The target is the TATA-box-binding protein of an Altiarchaeales archaeon.

Target sequence: MKVKTRIENIFCLIDFKQELEIDDRMAEEAGLEAAKNLSSYIYTHPELQTKMMIFSSGKVFLNGAKNQDEIASSFWALIRKLREIGIRIILGPHTKIEIENLLATADLHDYLPDLEVDLEKISMKQNATYEPEKFPAVFLNFFSSQVKGSAMVFKSGRILIGDVKSQEDADLVLERVIETVRY

Starting minibinder sequence: MKDIEELLKKAKKKWRKIIKKNKEEILEVAKEQGVKDLEKVKKDISEFLEFFINAFLRQVKKMLKEDEK

Co-folded model of the target and the binder:
Amino acid sequence: MKVKTRIENIFCLIDFKQELEIDDRMAEEAGLEAAKNLSSYIYTHPELQTKMMIFSSGKVFLNGAKNQDEIASSFWALIRKLREIGIRIILGPHTKIEIENLLATADLHDYLPDLEVDLEKISMKQNATYEPEKFPAVFLNFFSSQVKGSAMVFKSGRILIGDVKSQEDADLVLERVIETVRY
Amino acid sequence: MKDIEELLKKAKKKWRKIIKKNKEEILEVAKEQGVKDLEKVKKDISEFLEFFINAFLRQVKKMLKEDEK
């Protein structure tokens, strides 16, 4: 069975491997927001509304992208913004873009259309936490060498997946949840 | 059924444990730059990560509402 999750949000690290000499005057000219206690700057993409926290070390944390195209658009928008204030980024194989966490969703009924979701039955699994008096969803943790990530399963069959670093890992978590609910 | 705001607080607490590694990653970069006031730095990092937490909470809220129907 081939499964595919929907990515809702991506948190990633961009590392230019290059010191960035940005001061408050340059930041104001570029429309960057100063992060008061971090000695860093925040650029918000005008259309996507992704946020990038920019450190002088050349590390940038990107938050809010939903796919690879939005990561690329944010990356290039940042490079253009830096160029406008006189900072030239030297790109090459040293440049890193790494997903550090992402949030994905799925619906079990897309794969098991006749499934009657039984949270109590799912909760019998070794990796499950379910306390319906406290929270009305089953929490599943996957720690194996094959699958690492977390899922929340709701009574409707909707699934929220996190603590994964790729689309592929999110899809593997979904596969394991499908295996879990079949029995 | 429990109040949705109370449930969102519980979901937020669980998600904060999950993103603790991301908070530590940003904090490590900030420490490399010689920041002095770690508590204020942690506040700024938490504010930046709120964007990710809010995306999570929007999905939780949607799924809780779907379960009510």
């Amino acid at each position: 069975m081939k499964v595919k999750t929907r990515i809702e949000n991506i948190f990633c690290l961009i590392d230019f491997k290059q010191e960035l000499e940005i001061d408050d005057r340059m930041a104001e000219e570029a429309g960057l927001e100063a992060a008061k206690n971090l000695s860093s700057y925040i650029y918000t993409h005008p259309e996507l509304q992704t946020k990038m926290m920019i450190f002088s070390s050349g590390k940038v944390f990107l938050n809010g992208a939903k796919n690879q195209d939005e990561i690329a658009s944010s990356f290039w928008a940042l490079i253009r913004k830096l160029r406008e204030i006189g900072i030239r980024i030297i790109l090459g194989p040293h440049t890193k873009i790494e997903i550090e966490n992402l949030l994905a969703t799925a619906d079990l009924h897309d794969y098991l259309p006749d499934l009657e979701v039984d949270l109590e039955k799912i909760s019998m699994k070794q990796n499950a936490t379910y306390e319906p008096e406290k929270f009305p969803a089953v929490f599943l943790n996957f720690f194996s060498s094959q699958v690492k990530g977390s899922a929340m399963v709701f009574k409707s069959g909707r699934i929220l997946i996190g603590d994964v670093k790729s689309q592929e890992d999110a899809d593997l978590v979904l596969e394991r949840v499908i295996e879990t609910v079949r029995y | 059924m429990k109040d949705i705001e109370e449930l969102l607080k519980k979901a937020k607490k669980k998600w904060r444990k999950i993103i603790k590694k991301n908070k530590e990653e940003i904090l490590e970069v900030a420490k490399e730059q010689g920041v002095k006031d770690l508590e204020k730095v942690k506040k700024d990092i938490s504010e930046f990560l709120e964007f990710f937490i809010n995306a999570f909470l929007r999905q939780v809220k949607k799924m809780l509402k779907e379960d009510e129907k």

All structures and outcomes here are computed predictions, judged at the binding interface, and none has been measured.

Phe48 to Asn with Lys62 to Glu in the binder: keep or toss, binding-wise?

Prediction: Toss; modelled binding worsens, and the starting design remains the running best. In the binder's second helix, Phe48 lies against the target's Lys51, Met53, Phe61 and Asn63. Asn retains only the Met53 contact and a backbone hydrogen bond to Asn63. Glu62 removes a like charge near the target's Arg158 but finds no lasting partner. Losing the ring probably outweighs that relief, though neither substitution is tried alone.

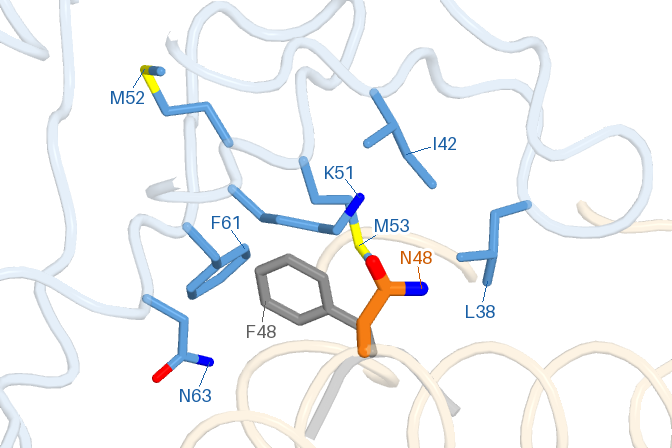
Phe48 to Asn near the target's Lys51, Met53, Phe61 and Asn63, with the old side chain gray, the new one orange and target residues blue. In every panel, a dashed line is a polar contact in that particular model; the text counts only contacts that most of the models share.

Could Lys10 to Ile with Gln59 to Asn weaken the interaction with the target?

Prediction: Unlikely; it should strengthen it, and both substitutions enter the running best. In the first helix, Ile10 trades a hydrogen bond to the backbone of the target's Lys134 for nonpolar contact with Phe135. In the second, Asn59 still touches the target's Glu8 and Leu160 but gives up the hydrogen bond to Glu8. Covering an aromatic ring may be worth more than these polar bonds, but the credit belongs to the pair.

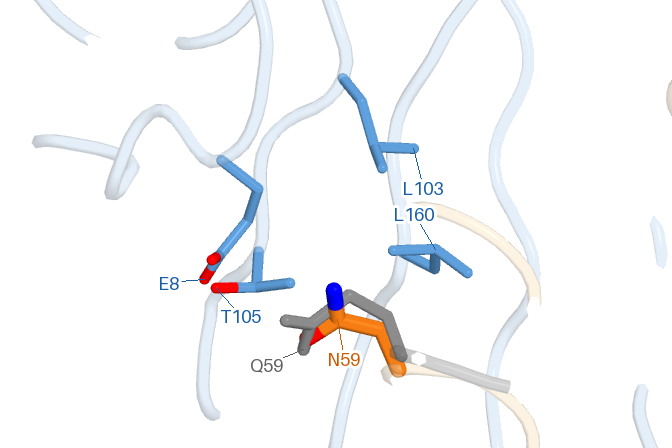
Gln59 to Asn beside the target's Glu8, Thr105 and Leu160.

What would you expect Lys14 to Tyr to do to the strength of binding, if anything?

Prediction: Probably strengthen it, so Tyr14 is carried forward. From the first helix, Lys14 rests on the target's Phe139, while Tyr reaches Met152 as well. A broad ring plausibly suits these nonpolar side chains better than a flexible, charged one. Elsewhere, the binder's Val60 gains contact with the target's Leu160, and its Ile45 loses the target's Leu38.

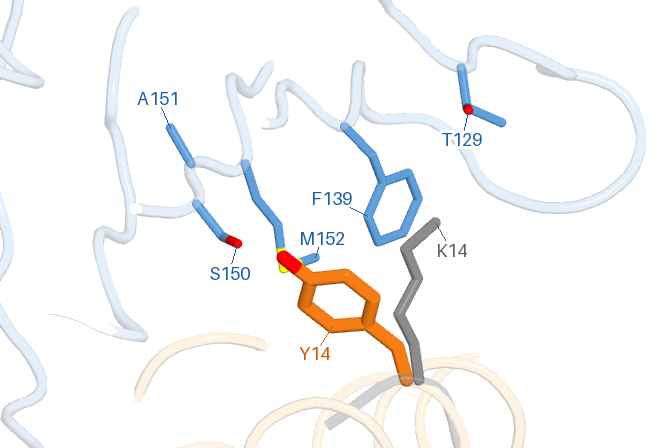
Lys14 to Tyr near the target's Phe139 and Met152.

How does Ile26 to Pro with Ala30 to Val alter the way the binder recognises the target?

Prediction: Recognition becomes much worse, and both are discarded. Ile26 nestles among the target's Phe11, Phe55 and Phe61, whereas Pro reaches only Phe61. Ala30 grazes the target's Leu38 and Phe55, and Val makes no stable contact. Proline lacks the backbone hydrogen a helix needs, so it may distort the first helix. That would fit the binder's Gln33 losing its hydrogen bond to the target's Ser39.

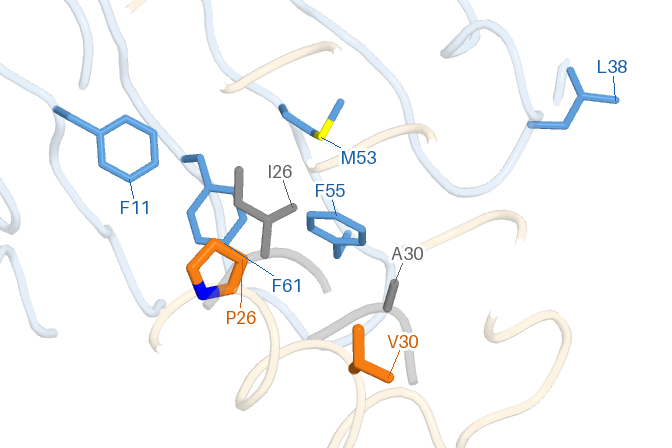
Ile26 to Pro and Ala30 to Val facing the target's Phe11, Leu38, Phe55 and Phe61.

Does the variant with Val41 to Ala and Phe51 to Ile bind more tightly or more loosely than the running best?

Prediction: More tightly, and both substitutions stay. In the second helix, Ala41 only brushes the target's Leu38, which Val rested against, but the binder's Ile45 regains that contact. Position 51 shifts from the target's Asn63 and Gly64 to its Lys51 and Asn63. Smaller side chains may let the helix settle better, though the contacts offer no clear explanation.

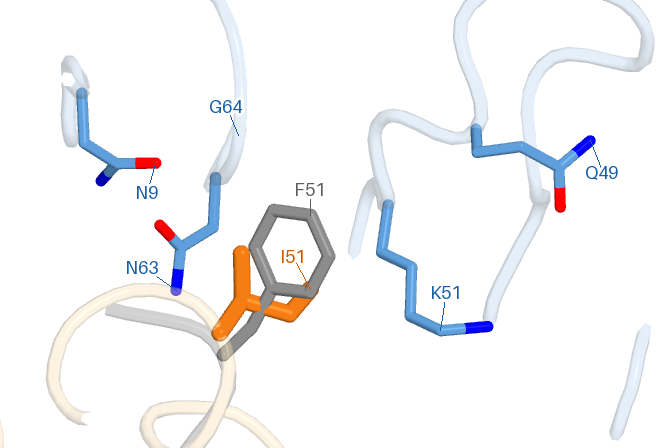
Phe51 to Ile beside the target's Lys51, Asn63 and Gly64.

Ile45 to Val with Met63 to Phe: keep or toss?

Prediction: Either; computed binding is about the same, so the running best stands. Val45 touches the target's Leu38 just as Ile does. Late in the second helix, Met63 lies across the target's Thr105, Phe154, Arg158, Ile159 and Leu160, and Phe retains all but Ile159. Both replacements seem to preserve enough nonpolar contact.

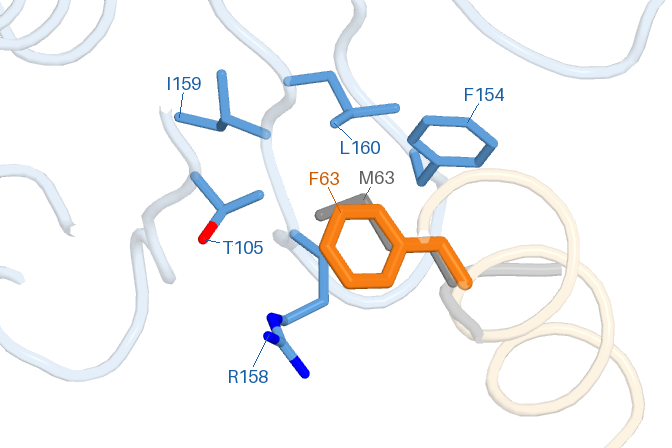
Met63 to Phe against the target's Thr105, Phe154, Arg158, Ile159 and Leu160.

Could Gln33 to Asn with Met63 to Phe weaken the interaction?

Prediction: Unlikely; it should stay similar, and neither is adopted. At the end of the first helix, Gln33 hydrogen-bonds to the target's Ser39, Ser56 and Ser57. The shorter Asn loses the Ser39 backbone but adds a bond to the Ser57 side chain, so either amide appears to suit these loop serines. Phe63 covers the same patch as before.

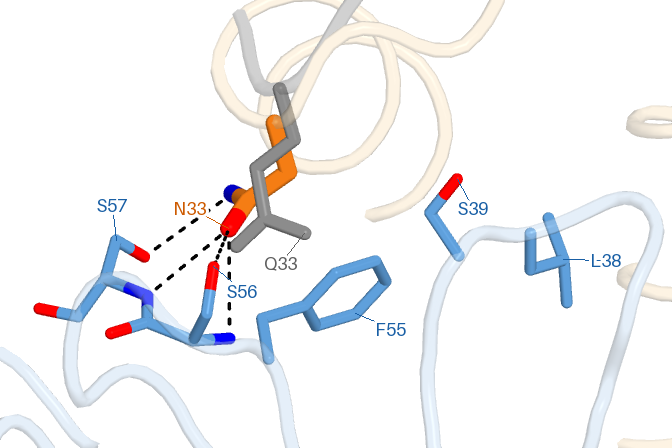
Gln33 to Asn near the target's Ser39, Phe55, Ser56 and Ser57.

What would you expect Ile18 to Lys with Gln33 to Asn to do to binding strength?

Prediction: Probably very little, and the running best is unchanged. Midway along the first helix, Ile18 touches the target's Asp163. Lys keeps that contact and adds hydrogen bonds to the target's Asn101, Asn141 and Ser150, but the binder's Lys21 loses its salt bridge to Asp163. Asn33 again exchanges its Ser39 bond for one to Ser57. Gains and losses may cancel.

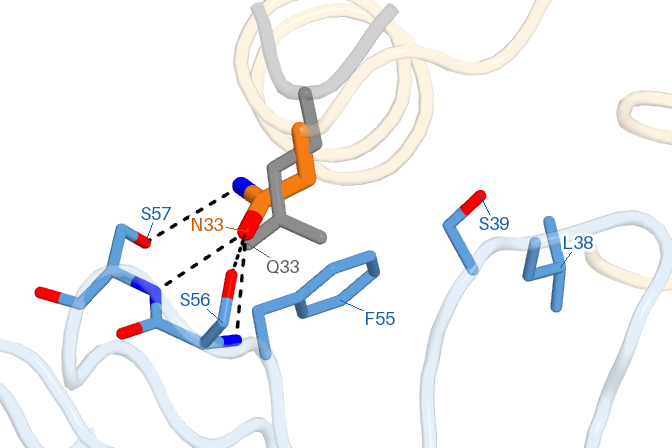
Gln33 to Asn beside the target's Ser39, Ser56 and Ser57.

How does Met1 to His with Met63 to Phe alter recognition of the target?

Prediction: Recognition is essentially unchanged, and neither is carried forward. At the binder's amino terminus, neither Met nor His holds on to the target, which probably explains the indifference there. Phe63 again occupies most of the surface that Met covers, missing the target's Ile159.

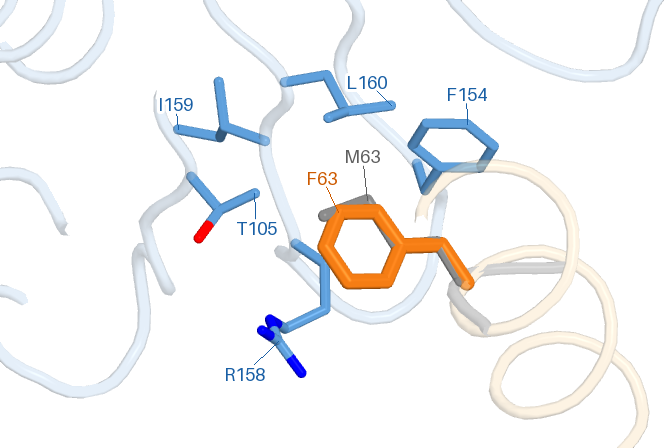
Met63 to Phe near the target's Thr105, Phe154, Arg158, Ile159 and Leu160.

Does the variant with Lys21 to Tyr and Phe56 to Leu bind more tightly or more loosely than the running best?

Prediction: Neither; it binds about as well and is set aside. Tyr21 forfeits the salt bridge to the target's Asp163 and gains nothing. In the second helix, Leu56 keeps the target's Leu103 and Leu160 but lets go of Met152. The binder's Tyr14 and Trp15 find new contacts, which may compensate.

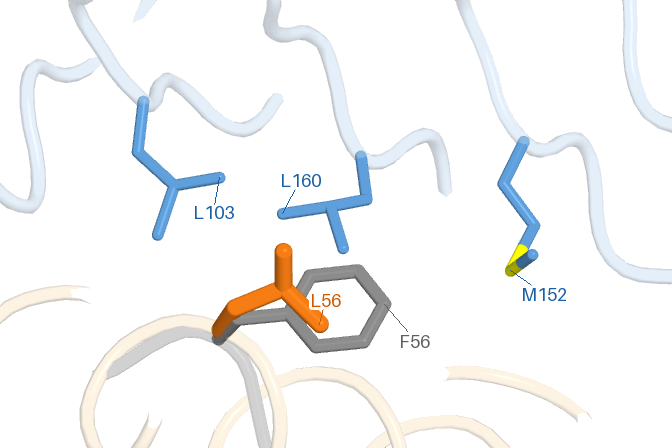
Phe56 to Leu facing the target's Leu103, Met152 and Leu160.

Ala11 to Asp with Asp67 to Ala: keep or toss?

Prediction: Toss; modelled binding falls sharply. Asp11 still touches the target's Phe135, but now presses a charge against a nonpolar ring. Near the binder's carboxyl end, Asp67 rests on the target's Phe154 and hydrogen-bonds to the Lys155 and Ser156 backbone and the Ser156 side chain. Ala has no side chain group to accept those bonds and merely grazes Ser156. Either substitution could be costly, and this step cannot separate them.

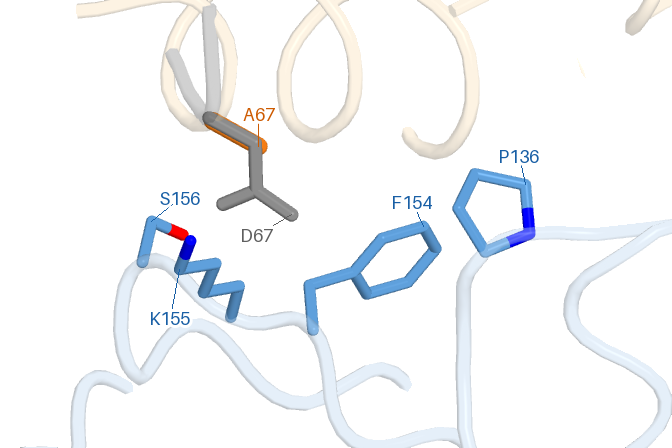
Asp67 to Ala beside the target's Phe154, Lys155 and Ser156.

Could Ala11 to Leu with Leu64 to Phe weaken the interaction?

Prediction: Yes, it likely weakens it greatly, and both are dropped. Despite its size, Leu11 loses the contact Ala makes with the target's Phe135. Phe64 keeps the target's Pro136 but swaps Phe154 for Phe135, and the binder's Leu7 loses Pro136. Extra bulk may crowd this target loop. Both variants at position 11 fare badly, hinting that Ala fits best, although each has a companion substitution.

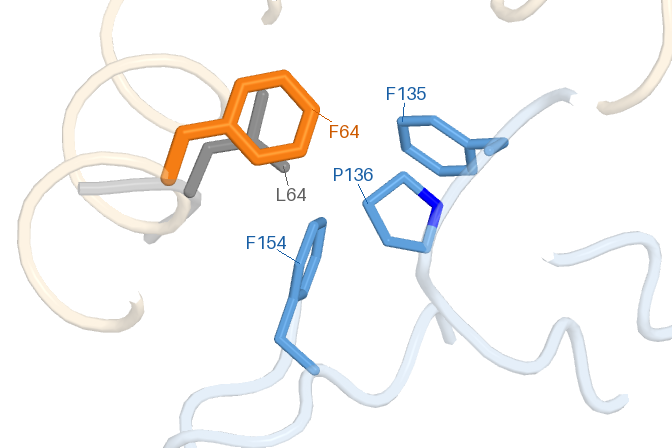
Leu64 to Phe near the target's Phe135, Pro136 and Phe154.

What would you expect Met63 to Phe alone to do to binding strength?

Prediction: Probably nothing of note, so Met stays. The ring contacts the target's Thr105, Phe154, Arg158 and Leu160, giving up only Ile159. This step suggests that Phe63 is neutral in itself and is not masking an effect of its earlier partners.

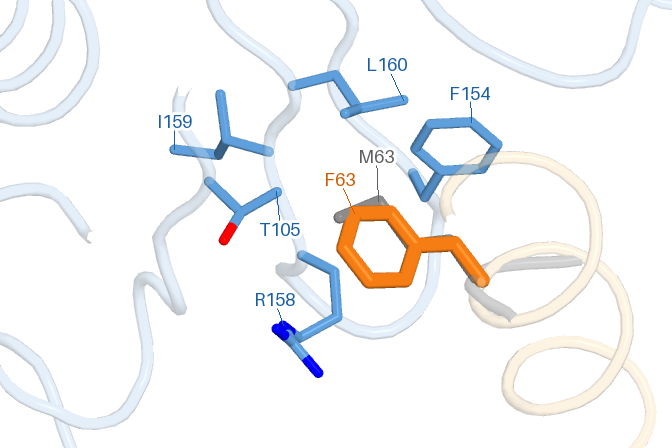
Met63 to Phe over the target's Thr105, Phe154, Arg158, Ile159 and Leu160.

How does Phe56 to Val with Asn59 to Ser alter recognition?

Prediction: Recognition stays about the same, and the running best holds. Val56 keeps the target's Leu103 but loses Met152 and Leu160. Ser59 keeps Leu160 but loses Glu8 and Thr105. Meanwhile the binder's Trp15 picks up Met152 and Leu160, so a large neighbour may fill the space these smaller residues leave.

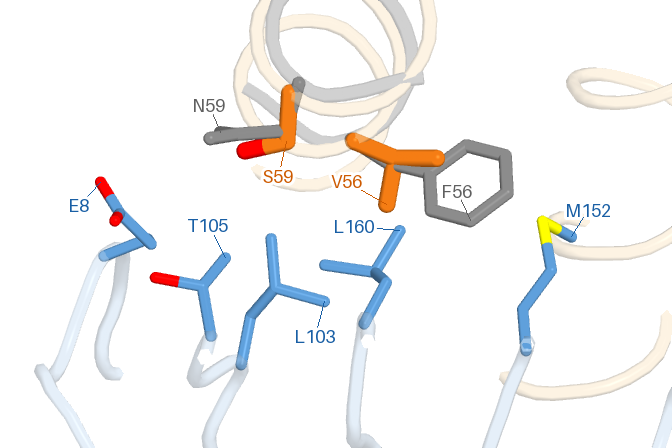
Phe56 to Val and Asn59 to Ser facing the target's Glu8, Leu103, Thr105, Met152 and Leu160.

Does the variant with only Ile18 to Lys bind more tightly or more loosely than the running best?

Prediction: Neither; it binds comparably, and Ile stays. Lys18 again adds hydrogen bonds to the target's Asn101, Asn141 and Ser150, while the binder's Lys21 loses its salt bridge to Asp163 and Trp15 leaves the target's Leu103. New hydrogen bonds may bring little when they displace existing contacts and must compete with water.

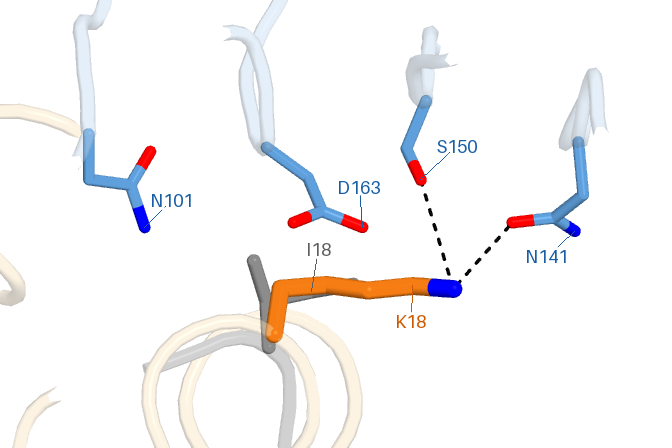
Ile18 to Lys among the target's Asn101, Asn141, Ser150 and Asp163.

Glu25 to Ile with Met63 to Leu: keep or toss?

Prediction: Toss; computed binding worsens. In the first helix, Ile25 keeps contact with the target's Phe61 and Glu100 and removes a like charge near Glu100, which looks harmless. Leu63, however, holds Phe154 and Arg158 while losing Thr105, Ile159 and Leu160. Since Met and Phe both span this patch, the shorter reach of Leu is the likelier cause, though it is not isolated.

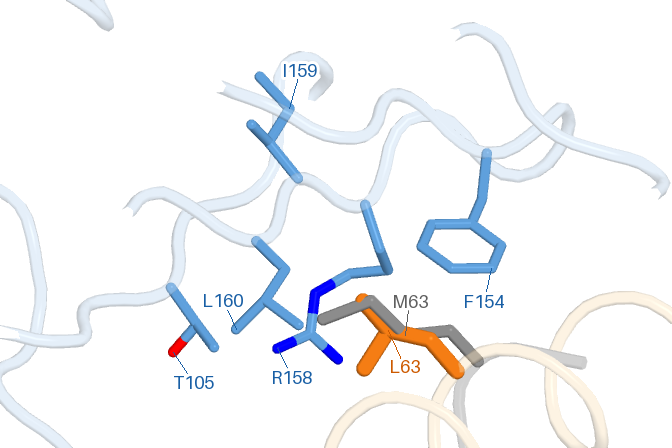
Met63 to Leu beside the target's Thr105, Phe154, Arg158, Ile159 and Leu160.

Could Phe52 to Met with Asn59 to Phe weaken the interaction?

Prediction: Yes, it likely weakens it, so neither is kept. From the middle of the second helix, Phe52 spreads over the target's Asn9, Phe11, Asn101, Leu102 and Leu103. Met keeps Phe11 and Asn101 and adds Asn63, but loses the rest. Phe59 meets the same target residues as Asn, placing a ring beside the charged Glu8. Thinner packing at position 52 and a poor match at 59 could both contribute.

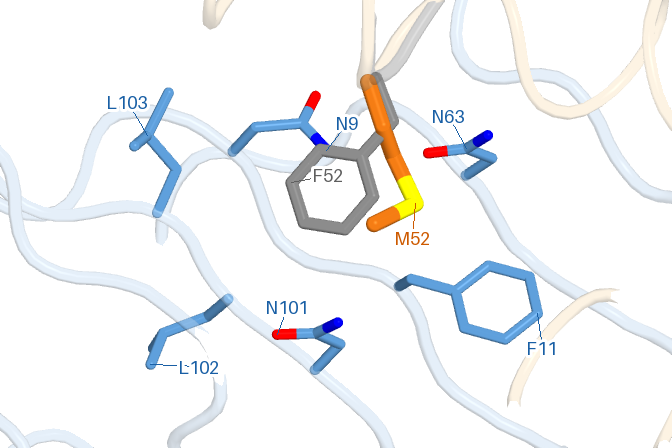
Phe52 to Met near the target's Asn9, Phe11, Asn63, Asn101, Leu102 and Leu103.

What would you expect Gln33 to Asn alone to do to binding strength?

Prediction: Probably nothing much, so Gln stays. Asn again loses the target's Ser39 but still touches Phe55 and hydrogen-bonds to Ser56 and Ser57. The binder's Glu32 also gains a salt bridge to the target's Lys59. The two amides appear interchangeable here.

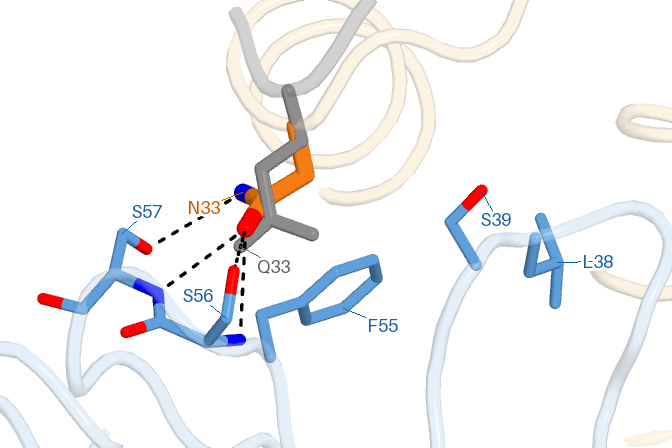
Gln33 to Asn facing the target's Ser39, Phe55, Ser56 and Ser57.

The overall best design carries Lys10 to Ile, Lys14 to Tyr, Val41 to Ala, Phe51 to Ile and Gln59 to Asn. It is predicted to bind far better than the starting design, with a confidently modelled interface.

Final sequence: MKDIEELLKIAKKYWRKIIKKNKEEILEVAKEQGVKDLEKAKKDISEFLEIFINAFLRNVKKMLKEDEK

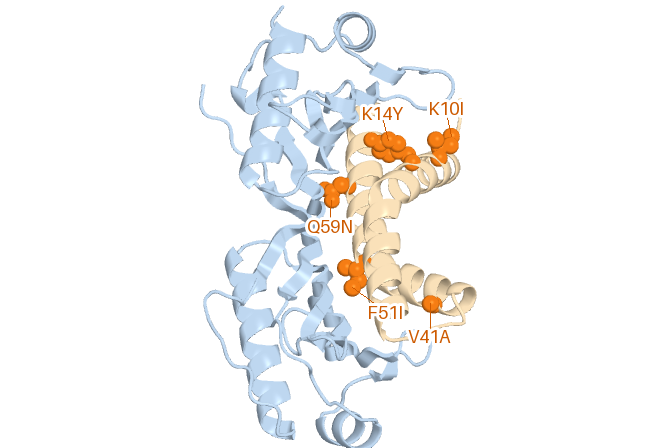
The whole final complex, with the target pale blue, the binder pale orange and side chains that differ from the start as orange spheres.

The predictions favor a binder that covers this target's strands with nonpolar side chains and meets its serine-bearing loops with polar ones. Tyr14, against the target's Phe139 and Met152, is the only gain traced to a single substitution. Evidence from paired substitutions supports Ile26 among the target's Phe11, Phe55 and Phe61, aromatic rings at binder positions 48 and 52, and Met or Phe at 63 to span the target's Thr105 and Leu160. Around the target's Phe135 and Pro136, it favors the binder's Ile10, small Ala11 and Leu64. For hydrogen bonds, the models favor an amide at 33 facing the target's Ser56 and Ser57, and Asp67 facing its Lys155 and Ser156.

Binder positions 1, 18, 21, 45 and 56 tolerate the replacements tried, and 59 accepts small polar residues. The predictions argue against proline within the first helix, charge or extra bulk at position 11, a ring at 59 or 64, and trimming the side chains at 48, 52, 63 or 67, although each of these warnings rests on a paired substitution.